# Designing a minibinder against a Hahella HNH domain-containing protein

The target is an HNH domain-containing protein from Hahella.

Target sequence: MLDSERNYPRDIDGCQLCRRDVPSLTRHHLIPKTLHGKKNIRRQYDRDYLNKAIVWVCRPCHSFIHGLKSESELATYYNSLESLRALPEVQEFAQWLGSKPAGFSPKKKLRKKGG

Starting binder sequence: MEELLRELESLESEEDVKDFLASYLYRKAEEVKSGRATRRMARKLRSILGVKEHGEISDFMVDFFAEKLKKRAGSLEGLKRAAARIIRELEEAQ

This is the structural model for those sequences.
């Protein structure tokens, strides 16, 4: 993949959690998008902030944080890159995943002898 | 279940046990994601993987868990015992 073929801004140097240099990242809204229609959220944040408060993460890291915390918890307690990175579980997962190559796939079959 | 545990016991390396357990867990995760798992099994799997109730499950979490278990087990036989316990728990929850 050519560096100019990435799907994220030039000032983003890979996944903001695991730091891997991958060609494709997803947007994680610091206030999860499913909550943007709620009255208490719209009273607290303007629409511009809701849409622009994004961190860029690879799909595995994005899935991990949504497995770890509910959307309400993310919006209330873990609504910044620093607070996400401070979670011990996120640190451990991100360190583990960061040790893997960009093409790493977890779907390996049981290895056979002589292969 | 007895066939699974017999195959597990025959494995000769920690890496093979980790891969065997990961393969088993991938299949269970797919059952949960496709809605074919019982509620009890889905809750148990999420608990094992550190995922909140109804939280998102990914295959990367399976690999992460299996590698972490291998490191914590400290030995081939320790890893086999831990893997067997997990398989029994999930099979019993089905």

All structures here are computer models, and every effect on binding is predicted from them rather than measured.

## Trial 1

What do the binder substitutions Y26V, E56L, F60W and K68H do together?

Prediction: The design comes out far behind the starting baseline. Binder F60 sits among target P60, F93, W96, L97, F104 and P106, and the bulkier tryptophan loses W96 and F104. The other substitutions give up packing against target K107, a hydrogen bond to S63 and a salt bridge with E92, so the blame may be shared.

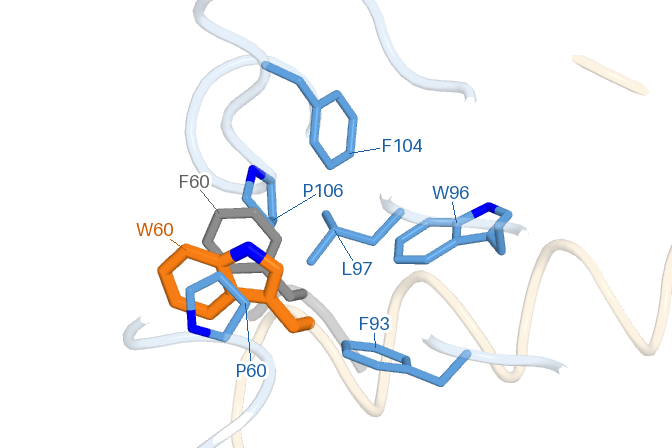
Binder F60W, old side chain gray and new orange, with target P60, F93, W96, L97, F104 and P106 in blue. Here and below, any dashes link polar atoms that lie close in one sampled model; the discussion ignores those that don't recur across predictions.

## Trial 2

How does the binder fare with G50S, V51I, E56R and F60A?

Prediction: It comes out behind. In the binder's loop, I51 and R56 keep their predecessors' packing, although the hydrogen bond to target S63 goes. In helix 4, the small A60 reaches only target F93 and W96, probably leaving the hydrophobic pocket underfilled.

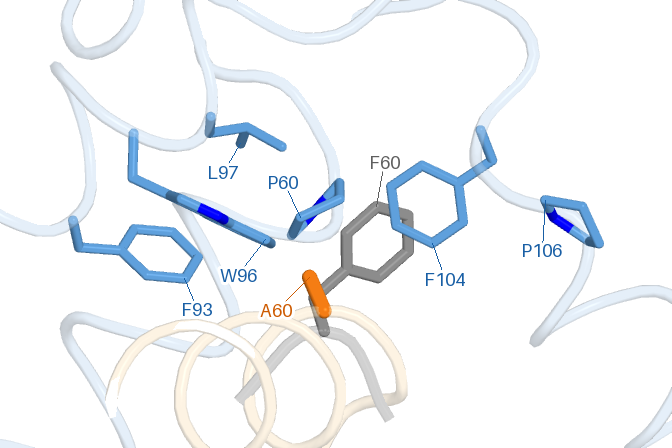
Binder F60A among target P60, F93, W96, L97, F104 and P106.

## Trial 3

What follows from F20M, S23W, V51K and F64Y?

Prediction: This set lands far behind the baseline. Binder Y64 hydrogen-bonds to target E92 but loses contact with the target's own F64. Binder W23 meets target R111, and the binder shifts position. The new contacts may come at the expense of the original fit, though no single cause is isolated.

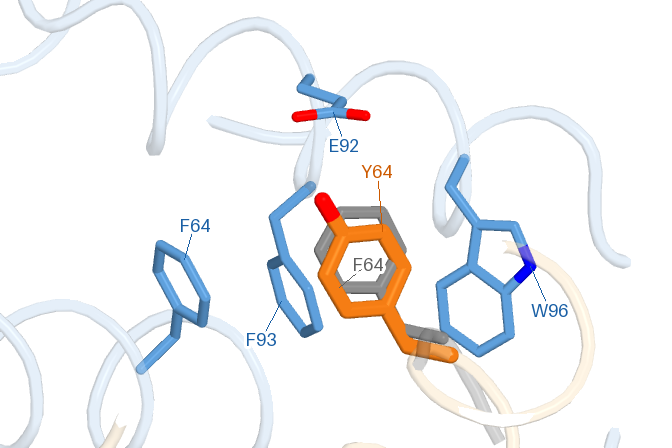
Binder F64Y beside target F64, E92, F93 and W96.

## Trial 4

What does E56S do alone in the binder's loop?

Prediction: The result is level with the baseline. The shorter serine gives up a hydrogen bond to target S63 and packing against S63 and H66, which suggests these contacts contribute little.

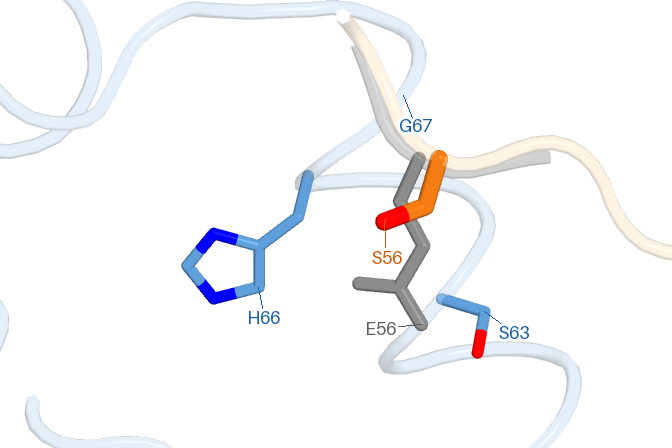
Binder E56S near target S63, H66 and G67.

## Trial 5

How does E67G in helix 4 affect the binder?

Prediction: It comes out about even. Binder E67 rests against target W96, hydrogen-bonds to it and forms a salt bridge with K100. Glycine does none of this, so these interactions appear dispensable here.

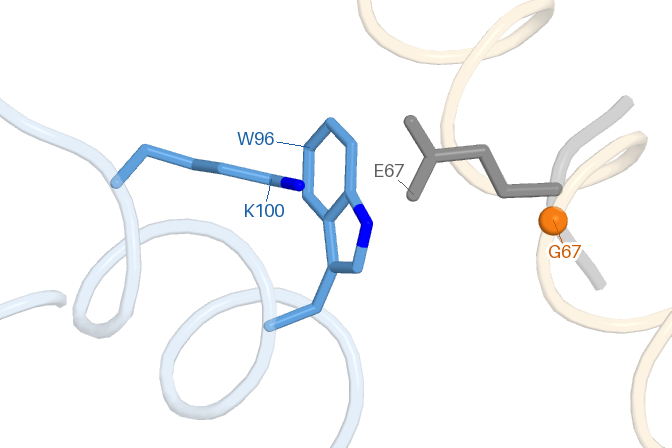
Binder E67G with target W96 and K100.

## Trial 6

Where do E15W, D19I, K52N and E67I leave the design?

Prediction: They leave it level with the baseline. Binder N52 trades a salt bridge with target E73 for hydrogen bonds to the backbone of H66, G67 and K69. Binder I19 gains packing against target K107, K109 and L110, while binder Y26, D59 and position 67 lose contacts. Gains and losses may cancel.

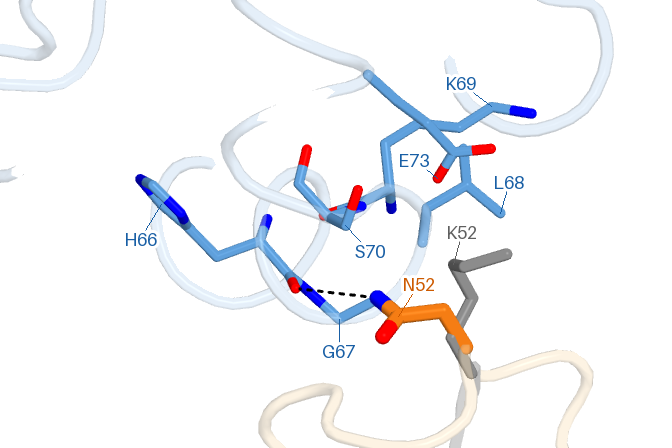
Binder K52N alongside target H66 to S70 and E73.

## Trial 7

What happens with D19K, F20V, E56G and F60W?

Prediction: The variant comes out far behind. Binder W60 touches the same pocket residues as phenylalanine, so its contacts alone do not explain the drop. The larger ring may fit awkwardly, but the binder also loses hydrogen bonds to target S63 and W96 and its salt bridge with E73.

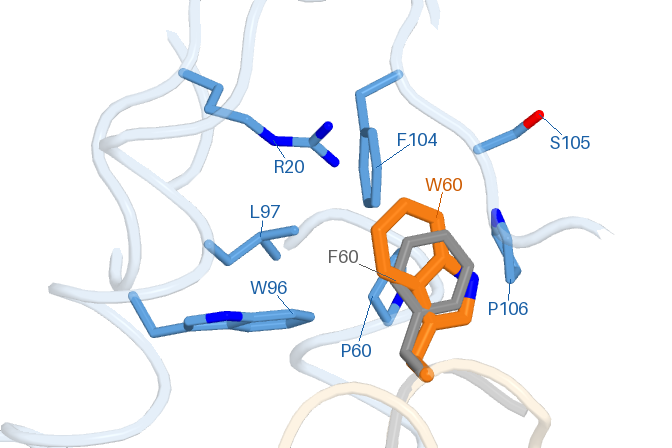
Binder F60W with target R20, P60, W96, L97 and F104 to P106.

## Trial 8

How do E56D, S58R, D59E and F60V compare with the baseline?

Prediction: Together they fall far behind. Binder V60 picks up target S63 and F64 but loses W96, L97 and F104, while binder D56 and E59 make no lasting contact. A short, branched valine plausibly cannot span the pocket as a ring does, though the other substitutions may contribute.

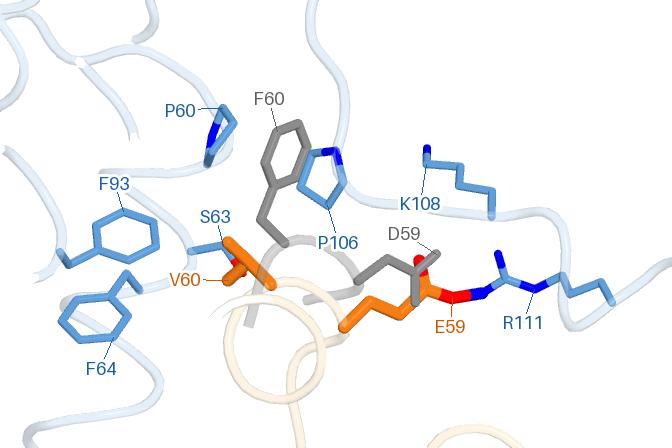
Binder F60V and D59E with target P60, S63, F64, F93, P106, K108 and R111.

## Trial 9

What does D63A do alone in the binder's helix 4?

Prediction: It comes out ahead and becomes the baseline. Aspartate lies against target W96 and P106, whereas alanine touches just W96. Binder E67 also loses its polar links to target W96 and K100, so added contacts cannot explain the gain. A likely reason is that alanine avoids burying a charge against nonpolar rings, and it also suits a helix.

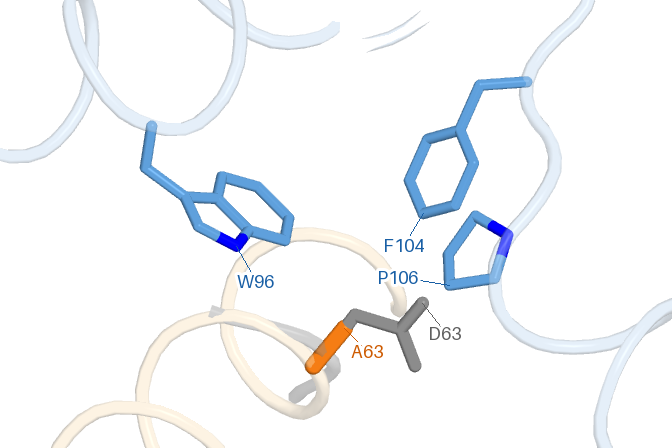
Binder D63A beside target W96, F104 and P106.

## Trial 10

With D63A carried forward, what is the effect of Y26H in helix 2?

Prediction: The design finishes level. Histidine keeps target K107 and exchanges P106 for K108, suggesting that either ring can lie along this target loop.

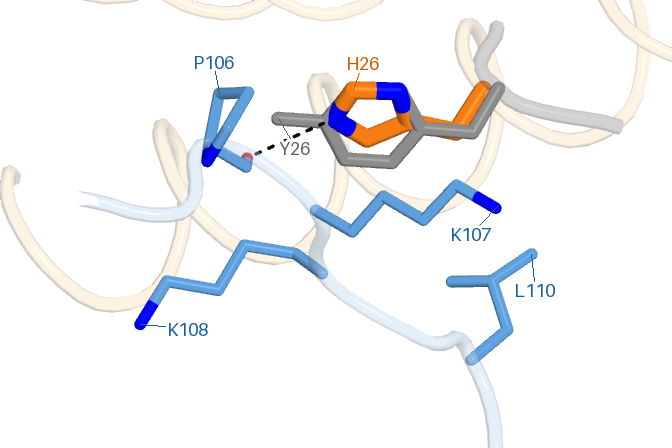
Binder Y26H near target P106, K107, K108 and L110.

## Trial 11

What comes of combining A22Q, K52R, F60Y and I86V?

Prediction: The combination is about even with the baseline. Binder Y60 loses target W96 but hydrogen-bonds to the backbone of F104. Binder R52 swaps the salt bridge with target E73 for hydrogen bonds to the backbone of H66 and K69. Binder Q22 reaches target L110, and binder V86 has no stable partner on the target.

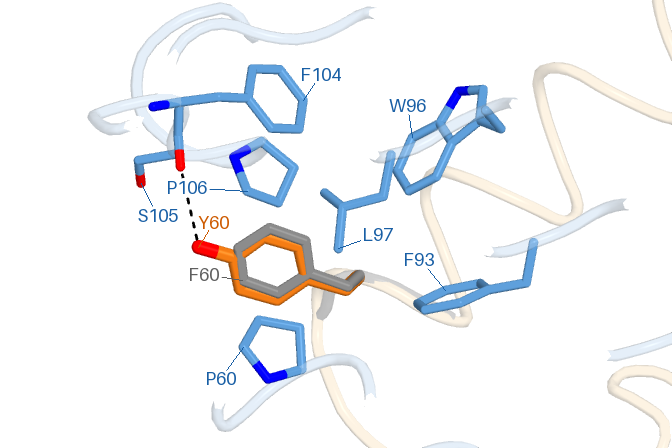
Binder F60Y among target P60, F93, W96, L97 and F104 to P106.

## Trial 12

How does the binder respond to F60S alone?

Prediction: It comes out behind. Serine retains only target F93 from the pocket, and binder F64 also parts from target F64. This single substitution is the clearest sign that position 60 needs hydrophobic bulk, which a small polar side chain cannot supply.

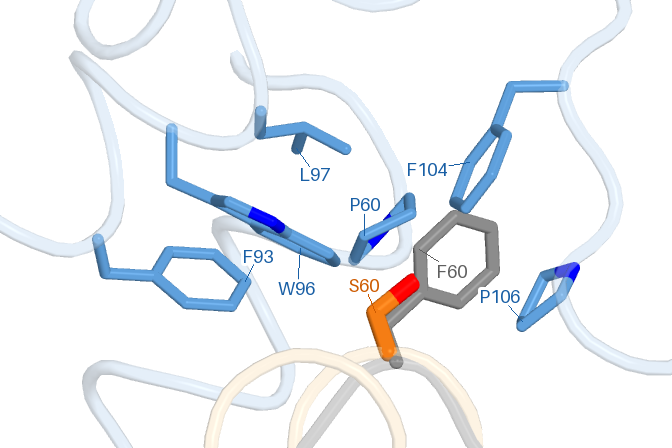
Binder F60S among target P60, F93, W96, L97, F104 and P106.

## Trial 13

What does E56S do now that the baseline contains D63A?

Prediction: Again the outcome is level. The hydrogen bond and packing with target S63 disappear, so the glutamate seems optional in both backgrounds.

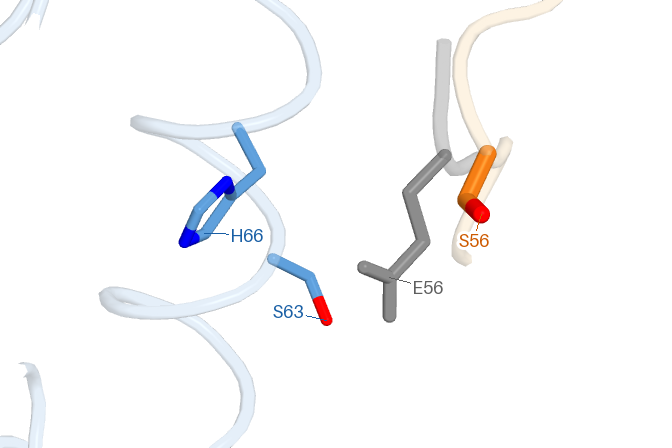
Binder E56S near target S63 and H66.

## Trial 14

How does the binder respond to F60Y alone?

Prediction: It draws even with the baseline. Tyrosine keeps the pocket contacts except target W96 and adds a hydrogen bond to the backbone of target F104. Its ring apparently fills the space much as phenylalanine does, with no net benefit from the hydroxyl.

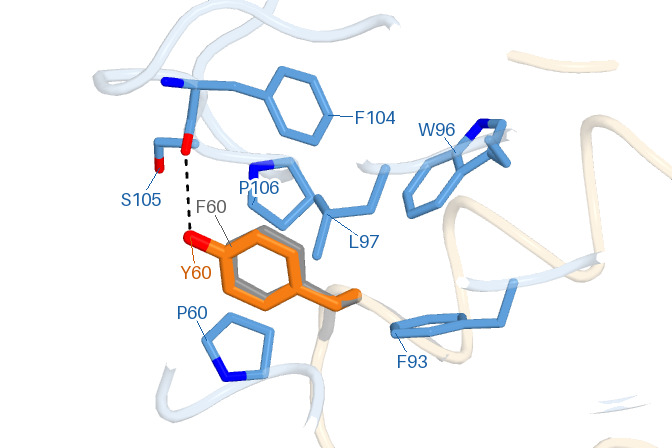
Binder F60Y with target P60, F93, W96, L97 and F104 to P106.

## Trial 15

Where do Y26W, G55Y, E56L and F64I take the design?

Prediction: It ends up far behind. The binder cannot be placed reliably on the target, so there are no new contacts to interpret. Removing the binder's F64 ring from among target F64, F93 and W96 is one possible cause, and added bulk at binder positions 26 and 55 is another.

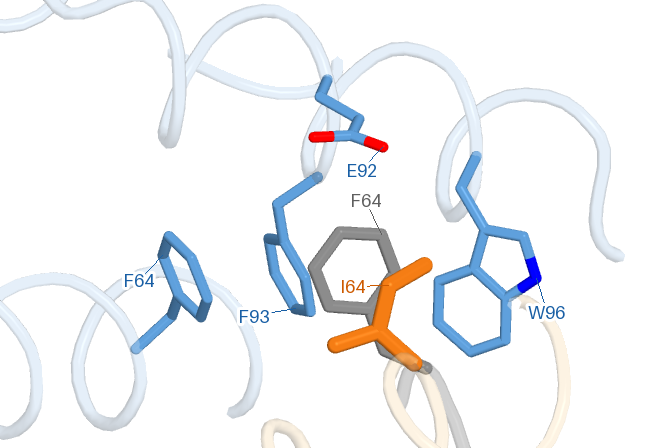
Binder F64I with target F64, E92, F93 and W96.

## Trial 16

What is the joint effect of S23A, Y26H, K52R and E67D?

Prediction: The design comes out ahead, and all four join D63A in the baseline. In helix 2, A23 packs against target L110, and H26 hydrogen-bonds to the backbone of target K107. Binder R52 bonds to the backbone of target H66 and K69. Binder D67 restores the links to target W96 and K100, and binder D59 gains a salt bridge with target K108.

Y26H is level alone and K52R appears in a level combination, so the gain may come from the other substitutions or from their joint action.

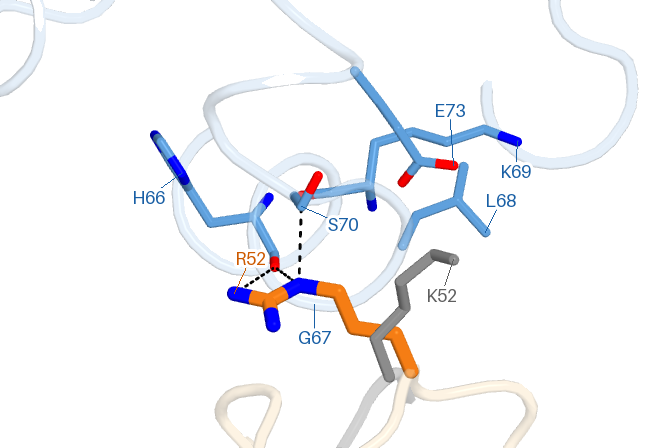
Binder K52R alongside target H66 to S70 and E73.

## Trial 17

How do D19N, D59E, F60L and R72E fare on this baseline?

Prediction: They come out behind. Binder L60 preserves the pocket contacts, but E59 loses the salt bridge with target K108. R72E removes another with target E92 and could repel that residue. The cost may lie in these charge pairs, the missing aromatic ring, or both.

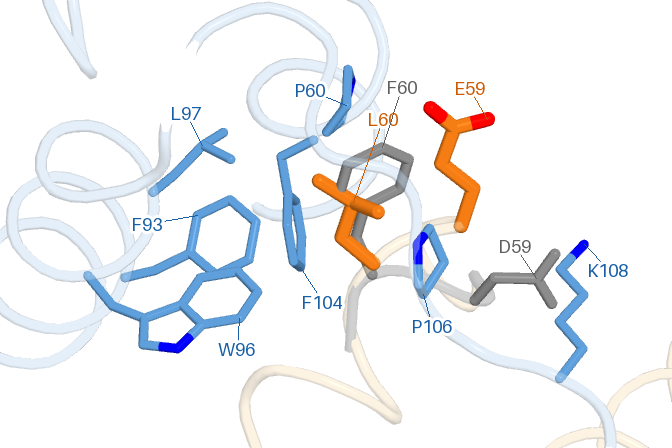
Binder F60L and D59E with target P60, F93, W96, L97, F104, P106 and K108.

## What this target wants from a binder

The best design is that of trial 16, carrying S23A, Y26H, K52R, D63A and E67D. It comes out far ahead of the start in the prediction, with a confidently modelled interface.

Final binder sequence: MEELLRELESLESEEDVKDFLAAYLHRKAEEVKSGRATRRMARKLRSILGVREHGEISDFMVAFFADKLKKRAGSLEGLKRAAARIIRELEEAQ

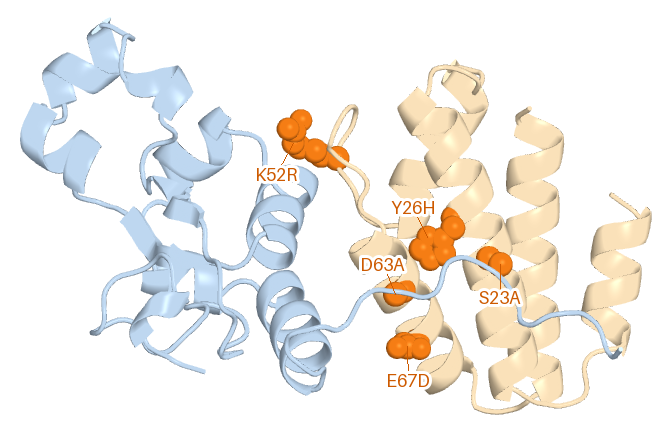
The final complex, target pale blue and binder pale orange, with side chains that differ from the start as orange spheres.

The predictions favor a nonpolar face on binder helix 4 against the target patch around F93 and W96. Binder position 60 does best with phenylalanine or tyrosine. Serine falls behind alone, while alanine, valine, leucine and tryptophan appear only in losing combinations. Alanine is preferred to aspartate at binder position 63. Keeping binder F64 looks prudent, although its replacements are never tested alone.

Around this core, the favored design uses binder R52 and H26 to hydrogen-bond to the target's backbone, and a small A23 to meet target L110. Binder D59 and D67 pair with target K108 and K100, while binder K68 and R72 pair with target E92. None of these is shown to be essential individually, and the binder tolerates E56S and E67G. Above all, the predictions argue against underfilling the pocket at binder position 60 or placing aspartate against the target's rings at binder position 63.